The target is a bacterial nuclear transport factor 2 family protein.

Target sequence: MSIYKIIIPALLMFGIQNVKAQTDLEAITSTLLDYLEGTANGEPERVKSAFHDDLNLYSVANDTLQVWYGQDYVGGIKQGKKSNRIGRIVSIDYENDAAIGKIEIMMPGPKRIYTDYLMLLKYQGRWKIIHKSFTYVNYPSD

Starting nanobody, numbered sequentially like the target: QVQLVETGGGLVQPGGSLRLSCTASGFDFDSKFMTWYRQAPGKQRELVAVIANVTGKANYTDSVRGRFTISRDNTKNMVYLQMNSLKPEDTAVYYCNVYLEDSWGQGTQVTVSS

Predicted structure:
């Protein structure tokens, strides 16, 4: 019996034992990427999977709260339509079953840089975005 | 290409009414939030109203809430702004826009003056 037979079973058992459920940080990151990549690539079901069904999006204009209804937001994502947006996860802060993700999205079309503050909760084994507050600034050099 | 054409502006007295229209083309109108903005002389362009694509729900800035009504006709690719009880501070060039686009029409001038 070669040494390779013993090592191979041990590596497989070790690999199986180490293939666990995602860490909370990995799961939060995955949910945020579903939002980012889903909007960039026209994947409405992927974005819907990252959102709580009752999620809305909020911004302020002229000292007035504006509500962008989540059902309408997802319903406006055209399947397969890609965008030139460039998104990144700036930070994640979490404790137990609650999190906040800060996201920056550069949108070359409107020449805007958006900042999203996304609140997440973990329930029923999944991290879901339940709220988005956001703002934007114009590209510099104006 | 996104094209937006605003019409219906004019000169009115305080307390008067106007109805603005916007014809939109070059995008999937039915899938987009539509908006009205305005820009007064010497001021930044400001959001006035938003109308959702699926539910048709509307949202307004406080300065116009109760006086202005945004609506849309998805069969005609049109957005409207009914402006009632107009005040001198409503004087501005009014623009429609599609959410997340930086394409602007020429706008339509609204002047409220006694």
């Amino acid at each position: 019996m070669s040494i390779y037979k013993i090592i191979i079973p041990a590596l497989l058992m070790f690999g199986i034992q180490n293939v666990k459920a995602q860490t909370d940080l990995e799961a939060i990151t995955s949910t945020l990427l579903d939002y980012l990549e889903g909007t960039a690539n026209g994947e409405p079901e992927r974005v819907k999977s990252a959102f709580h069904d009752d999620l809305n999006l909020y911004s302020v204009a002229n000292d007035t709260l504006q509500v962008w209804y989540g059902q309408d937001y997802v319903g406006g994502i055209k399947q397969g339509k890609k965008s030139n947006r460039i998104g990144r996860i700036v930070s994640i802060d979490y404790e137990n079953d609650a999190a906040i993700g800060k996201i920056e999205i550069m949108m070359p079309g409107p020449k805007r840089i958006y900042t999203d503050y996304l609140m997440l909760l973990k329930y029923q084994g999944r991290w879901k975005i339940i709220h988005k507050s956001f703002t934007y600034v114009n590209y510099p050099s104006d | 290409q996104v094209q937006l054409v605003e019409t219906g502006g004019g000169l009115v007295q305080p307390g008067g009414s106007l109805r603005l229209s916007c014809t939109a083309s070059g995008f999937d109108f039915d899938s987009k939030f539509m908006t009205w903005y305005r820009q007064a002389p010497g001021k930044q362009r400001e959001l006035v109203a938003v109308i959702a694509n699926v539910t048709g729900k509307a949202n307004y800035t406080d300065s116009v809430r109760g006086r202005f009504t945004i609506s849309r006709d998805n069969t005609k690719n049109m957005v409207y702004l009914q402006m009632n009880s107009l005040k001198p501070e409503d004087t501005a060039v009014y623009y429609c826009n599609v959410y997340l686009e930086d394409s602007w029409g020429q706008g339509t001038q609204v002047t409220v003056s006694s």

All structures and outcomes here come from a structure prediction model rather than from measurement, so real binding may differ.

The first round tries N53P in the binder's CDR2. The starting design cannot be placed reliably on the target, so N53 has no known contacts. How does the variant compare in predicted affinity? It matches the start closely. P53 rests against the target's D72, but the mutation is not kept.

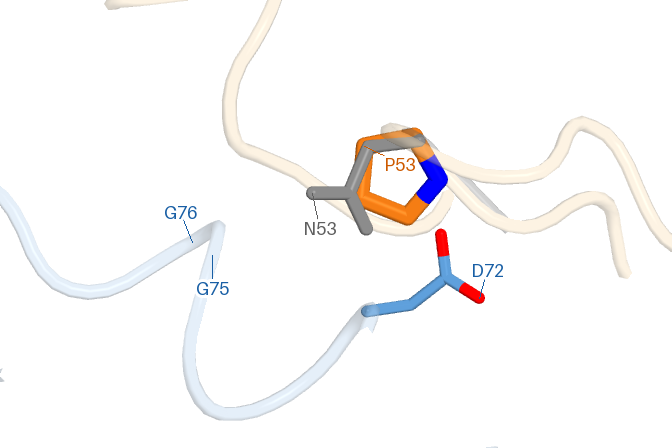
N53P near the target's D72, G75 and G76, with the old side chain gray, the new one orange and target residues blue. Here and below, any dashes link polar atoms that lie close in one sampled model; the text goes by what most predictions agree on, which may be fewer bonds.

D102 in CDR3 likewise has no known partners. If we introduce D102N, does predicted binding go down? No, it goes up. N102 hydrogen-bonds to the backbone of the target's P110 and lies against P110 and R112. An amide can donate a hydrogen bond to a backbone carbonyl, which a carboxylate cannot, and that may explain the gain. This becomes the best design so far.

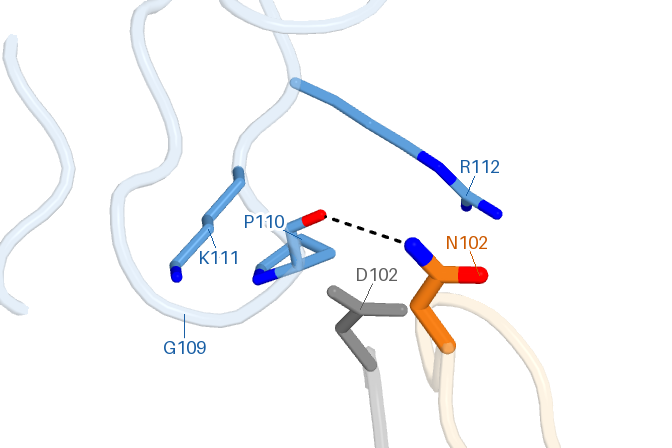
D102N with the target's G109, P110, K111 and R112.

In that design, K57 of CDR2 leans on the target's Y69. Judge the K57E variant: does predicted binding drop? Yes, sharply, and the model can no longer place the binder with confidence. Lysine can lay its long chain and positive tip along an aromatic ring, while a shorter, negative glutamate probably suits that surface poorly.

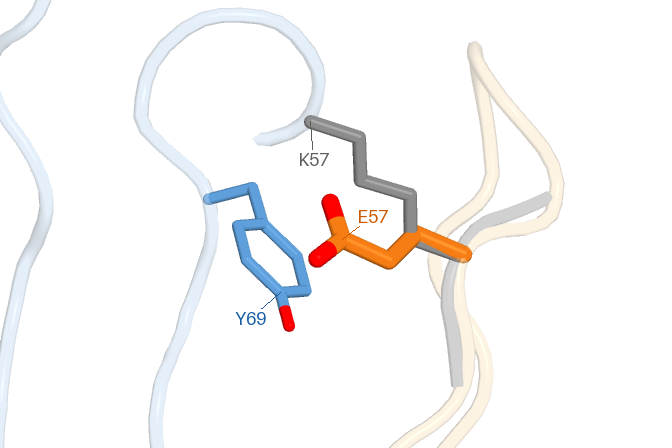
K57E laid onto the earlier design's pose, beside the target's Y69.

Nearby in CDR2, T55 touches the target's Q71 and D72, hydrogen-bonding to D72 through both backbone and side chain. Is predicted binding up, down or flat after T55I? Far down, with no dependable binding position. Isoleucine is branched like threonine but has no hydroxyl, so it probably leaves the aspartate facing a greasy group in place of a polar partner.

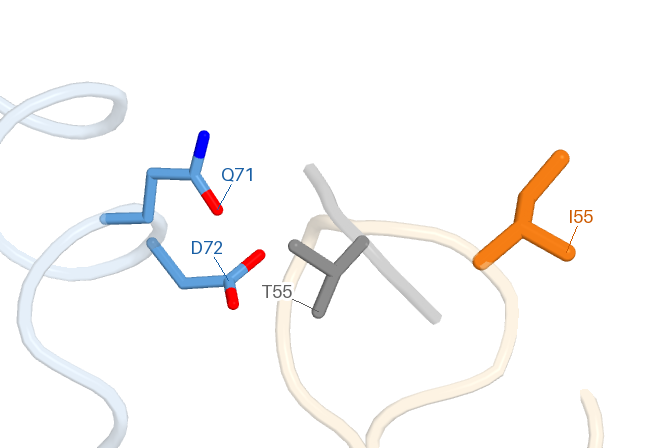
T55I laid onto the earlier design's pose, with the target's Q71 and D72.

T55S alters the same partner of Q71 and D72, removing only its methyl group. How does its predicted affinity compare with the best design so far? The two are about level. S55 keeps the hydrogen bonds to D72 while losing the snug contact with Q71 and D72, which suggests that the hydroxyl matters more than the methyl. Threonine stays.

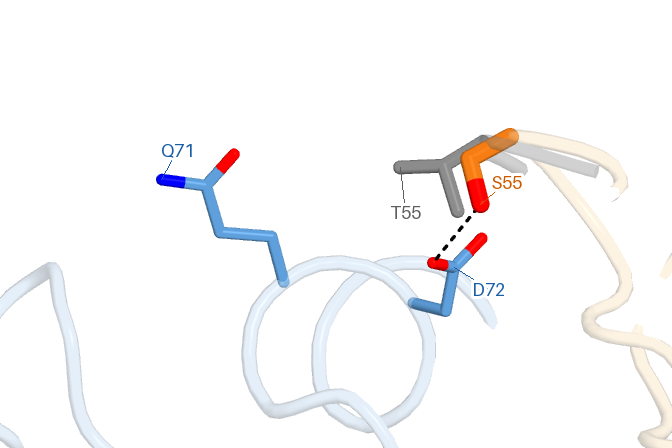
T55S with the target's Q71 and D72.

The binder's N53 now sits against the target's D72 and hydrogen-bonds to its backbone. So if we introduce N53E, does predicted binding fall? Yes, steeply, and the binder's placement becomes uncertain. A likely reason is that glutamate brings a negative charge close to the aspartate's own.

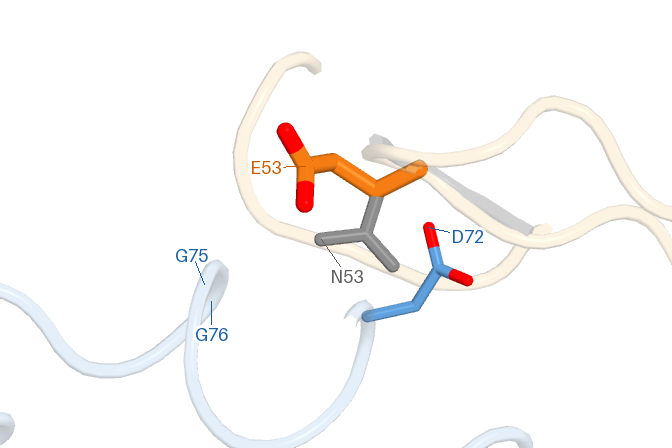
N53E laid onto the earlier design's pose, near the target's D72, G75 and G76.

Consider K57F, which puts an aromatic ring where the binder's lysine meets the target's Y69. Does predicted binding drop? Yes, by a wide margin, and no convincing complex emerges. Two rings might be expected to stack, but a rigid, wholly nonpolar side chain appears to be a poor substitute for lysine here.

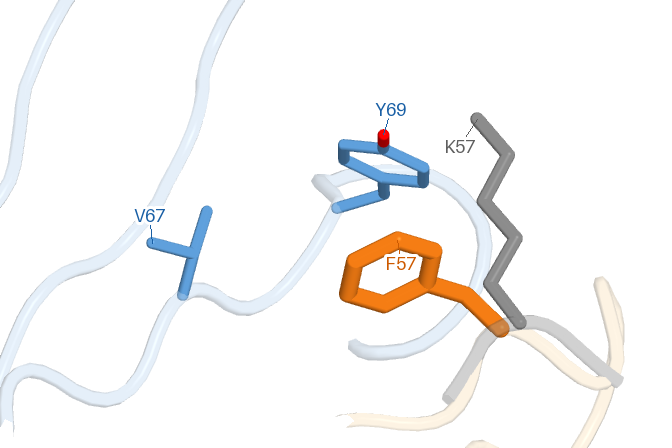
K57F with the target's V67 and Y69.

K57H offers Y69 a smaller, polar ring in place of the lysine. Up, down or flat for predicted binding? Essentially flat. H57 still touches Y69 and adds a hydrogen bond to the backbone of the target's V67. The binder's N53, V54 and T55 gain contacts, while its F33, L47 and V54 lose touch with the target's Y73, Q66 and G75, respectively. Gains and losses may cancel, and lysine is retained.

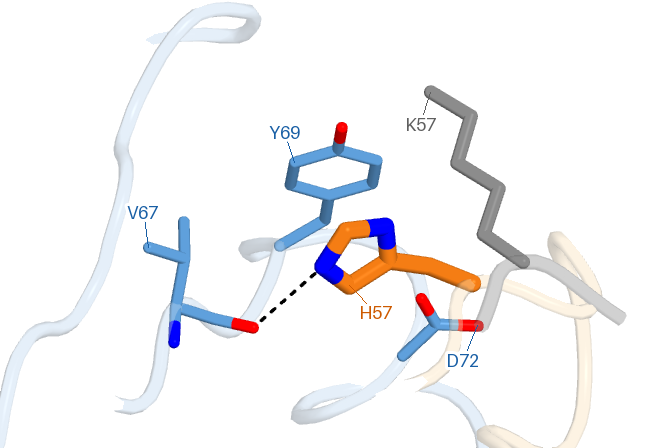
K57H with the target's V67, Y69 and D72.

In CDR3, Y99 nestles against the target's W68 and Y73. How does Y99F compare with the best design so far? It is predicted to outperform it. F99 keeps those neighbors and also reaches the target's F134. Without the hydroxyl, the ring probably settles more comfortably into this aromatic cluster. Y99F is carried forward with D102N.

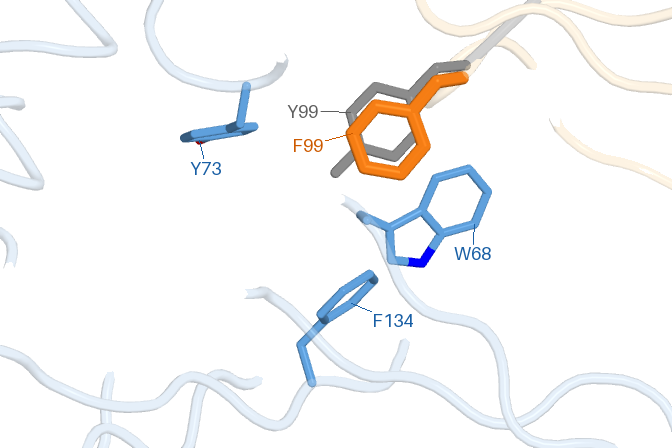
Y99F among the target's W68, Y73 and F134.

With F99 in place, the binder's K57 still rests on Y69. If we introduce K57H now, does predicted binding go down? Yes, a long way. H57 hydrogen-bonds to both the target's Y69 and the V67 backbone, and the binder's T55 and N59 gain contacts. However, its F33, T35 and L47 come away from the target's Y73, W68 and Q66. Histidine may shift the binder in a way that costs more once F99 occupies the aromatic cluster. A mutation that is neutral in one design need not be neutral in the next.

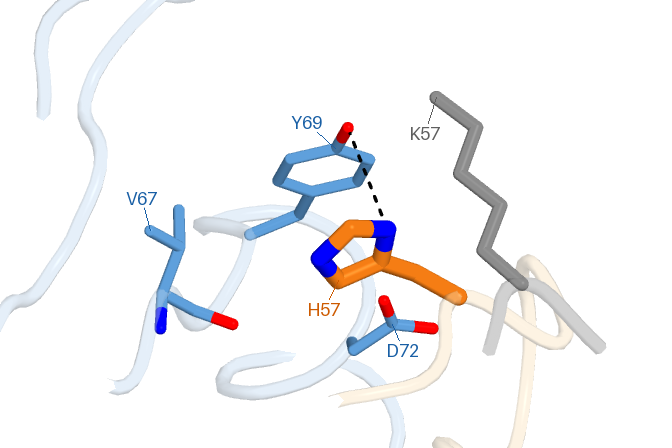
K57H in the design carrying F99, with the target's V67, Y69 and D72.

A52 in CDR2 presses against the target's D72. Judge A52G: does predicted binding drop? No, it climbs. G52 only grazes D72, and the binder's framework residue R45 gains a backbone hydrogen bond to the target's N62. Removing the methyl may relieve crowding or free the loop to bend, letting the whole binder seat better. A52G joins the best design so far.

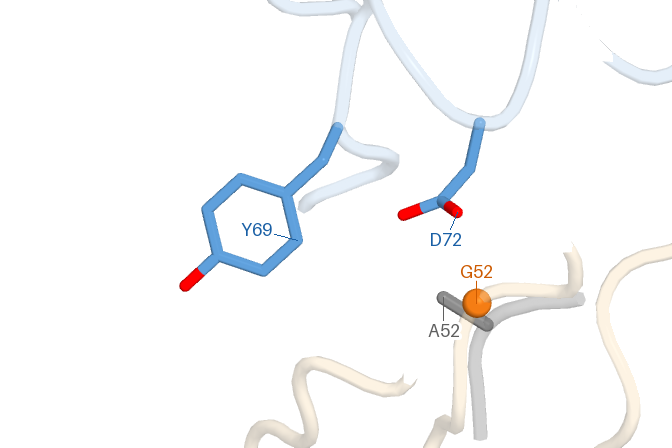
A52G with the target's Y69 and D72.

G52V puts a branched side chain on this glycine, which hardly meets D72. Is predicted binding up, down or flat? Heavily down, and the model loses confidence in where the binder sits. With glycine ahead of alanine and valine far behind, there seems to be little room at this position.

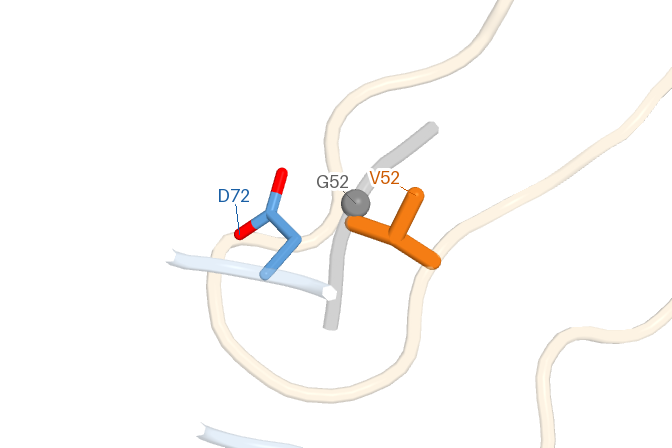
G52V beside the target's D72.

The binder's F99 lies among the target's W68, Y73 and F134. How does F99H measure up in predicted affinity? It falls short of the best design so far. H99 touches only W68, the binder's T35 leaves W68, and its N102 loses hold of the target's P110. A smaller, more polar ring probably fills the cluster less well and unsettles neighboring contacts.

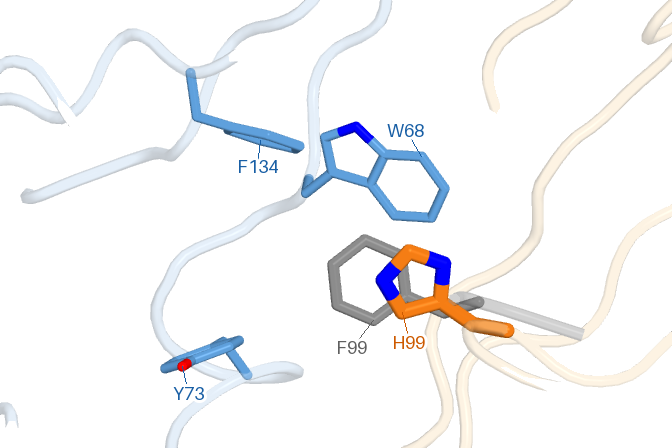
F99H with the target's W68, Y73 and F134.

The binder's N53, now next to a glycine, touches the target's D72 and forms hydrogen bonds with it involving the backbone. If we introduce N53P in this setting, does predicted binding go down? No, it rises. P53 stays against D72 without those hydrogen bonds, and the binder's T55 loses contact with the target's Q71. The contacts do not explain the gain, though proline may hold the loop in a useful shape. The mutation that made little difference in the first round is now kept.

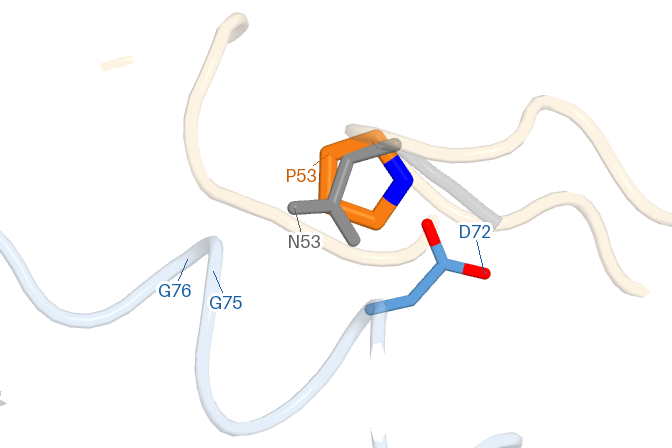
N53P in the design carrying G52, near the target's D72, G75 and G76.

Next along CDR2, V54 touches the target's D72 and G75, and its backbone hydrogen-bonds to D72. Judge V54H: does predicted binding drop? Yes, it does. H54 preserves these contacts and adds a hydrogen bond to the G75 backbone, but the binder's N59 loses its bond to the backbone of the target's V67. The larger ring may nudge the loop out of position, so an extra hydrogen bond is not necessarily a net gain.

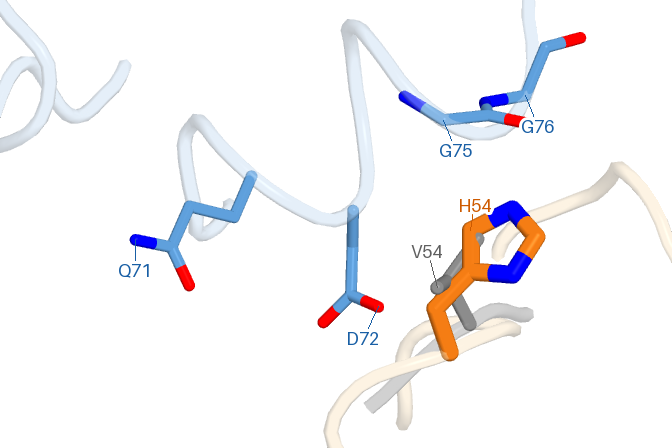
V54H with the target's Q71, D72, G75 and G76.

In CDR3, N102 lies against the target's P110 and R112, hydrogen-bonding to the backbone of the former and to the arginine as well. Up, down or flat for predicted binding after N102F? Far down. F102 retains only the contact with P110. This site seems to call for an amide, which can both donate and accept hydrogen bonds, whereas phenylalanine does neither.

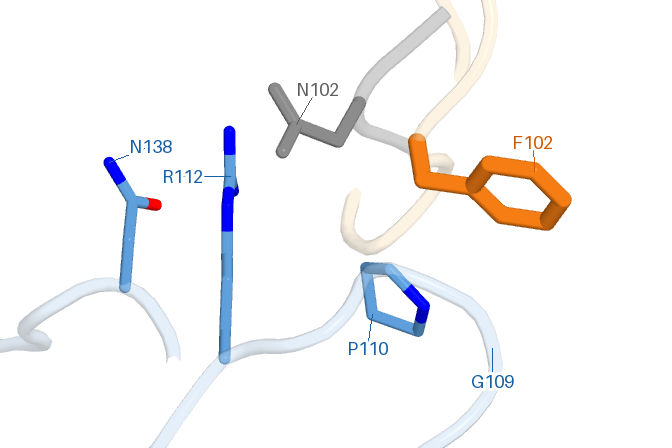
N102F with the target's G109, P110, R112 and N138.

F33 in CDR1 spans the target's W68, D72 and Y73. How does F33L compare with the best design so far? Its predicted affinity falls far short. L33 reaches D72 and Y73 but not W68. The binder's L47 picks up a contact with W68, while its N59 loses the bond to the target's V67 backbone. Leucine is hydrophobic too, but probably lacks the broad, flat face needed to cover this patch.

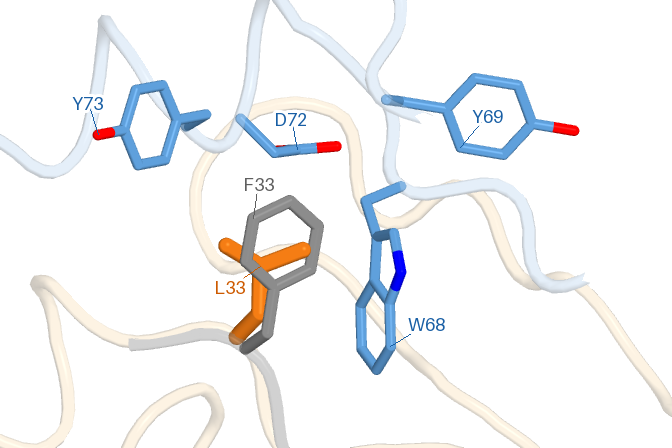
F33L with the target's W68, Y69, D72 and Y73.

The binder's T55 touches the target's D72 and hydrogen-bonds to it through backbone and side chain. So if we introduce T55Q, does predicted binding go down? Yes, it drops. Q55 keeps the backbone bond, but its side chain bonds to the target's Q71 instead, and the binder's V54 no longer nestles against D72. Glutamine is polar, yet seems too long to do the work of threonine or serine.

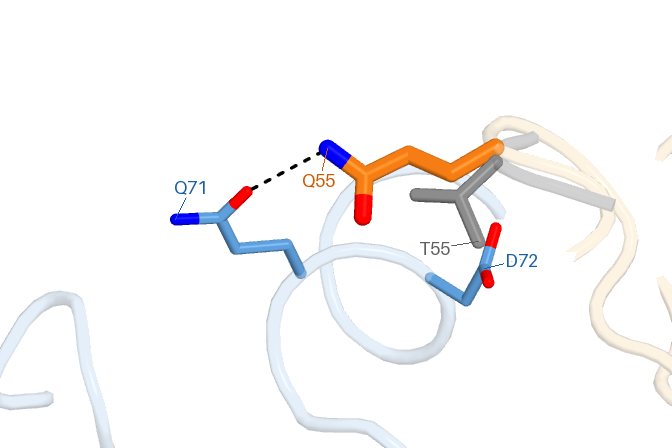
T55Q with the target's Q71 and D72.

The best design overall is A52G+N53P+Y99F+D102N. It is predicted to bind far better than the start, and its interface is modelled with confidence.

Final sequence: QVQLVETGGGLVQPGGSLRLSCTASGFDFDSKFMTWYRQAPGKQRELVAVIGPVTGKANYTDSVRGRFTISRDNTKNMVYLQMNSLKPEDTAVYYCNVFLENSWGQGTQVTVSS

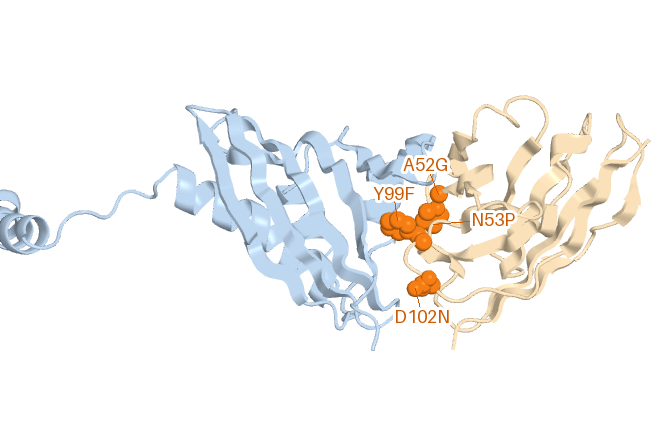
The whole final complex, with the target pale blue, the binder pale orange and side chains that differ from the start as orange spheres.

What does this target want from a binder? The predictions favor nonpolar aromatic rings against its W68, Y73 and F134 cluster, supplied by the binder's F33 and F99, with T35 and V50 also touching W68. Leucine at 33 and histidine at 99 serve less well, as does tyrosine at 99.

Around the target's D72, they favor a compact CDR2: glycine at 52, proline at 53 once that glycine is present, valine rather than histidine at 54, and a short hydroxyl-bearing side chain at 55. Valine at 52, glutamate at 53, and isoleucine or glutamine at 55 are best avoided. Against the target's Y69, lysine at 57 is the most dependable choice tried, since glutamate and phenylalanine fare badly and histidine is tolerated only before F99 is introduced. At the target's P110 and R112, asparagine at 102 is favored over both an acid and a nonpolar ring.

The modelled interface also includes a salt bridge from the binder's D28 to the target's K78, a hydrogen bond from N59 to the target's V67 backbone, and L100 against the target's M107 and Y114, though these binder positions were never varied. Throughout, the predictions favor side chains that fit without disturbing their neighbors, so each mutation is best judged in the design that will carry it.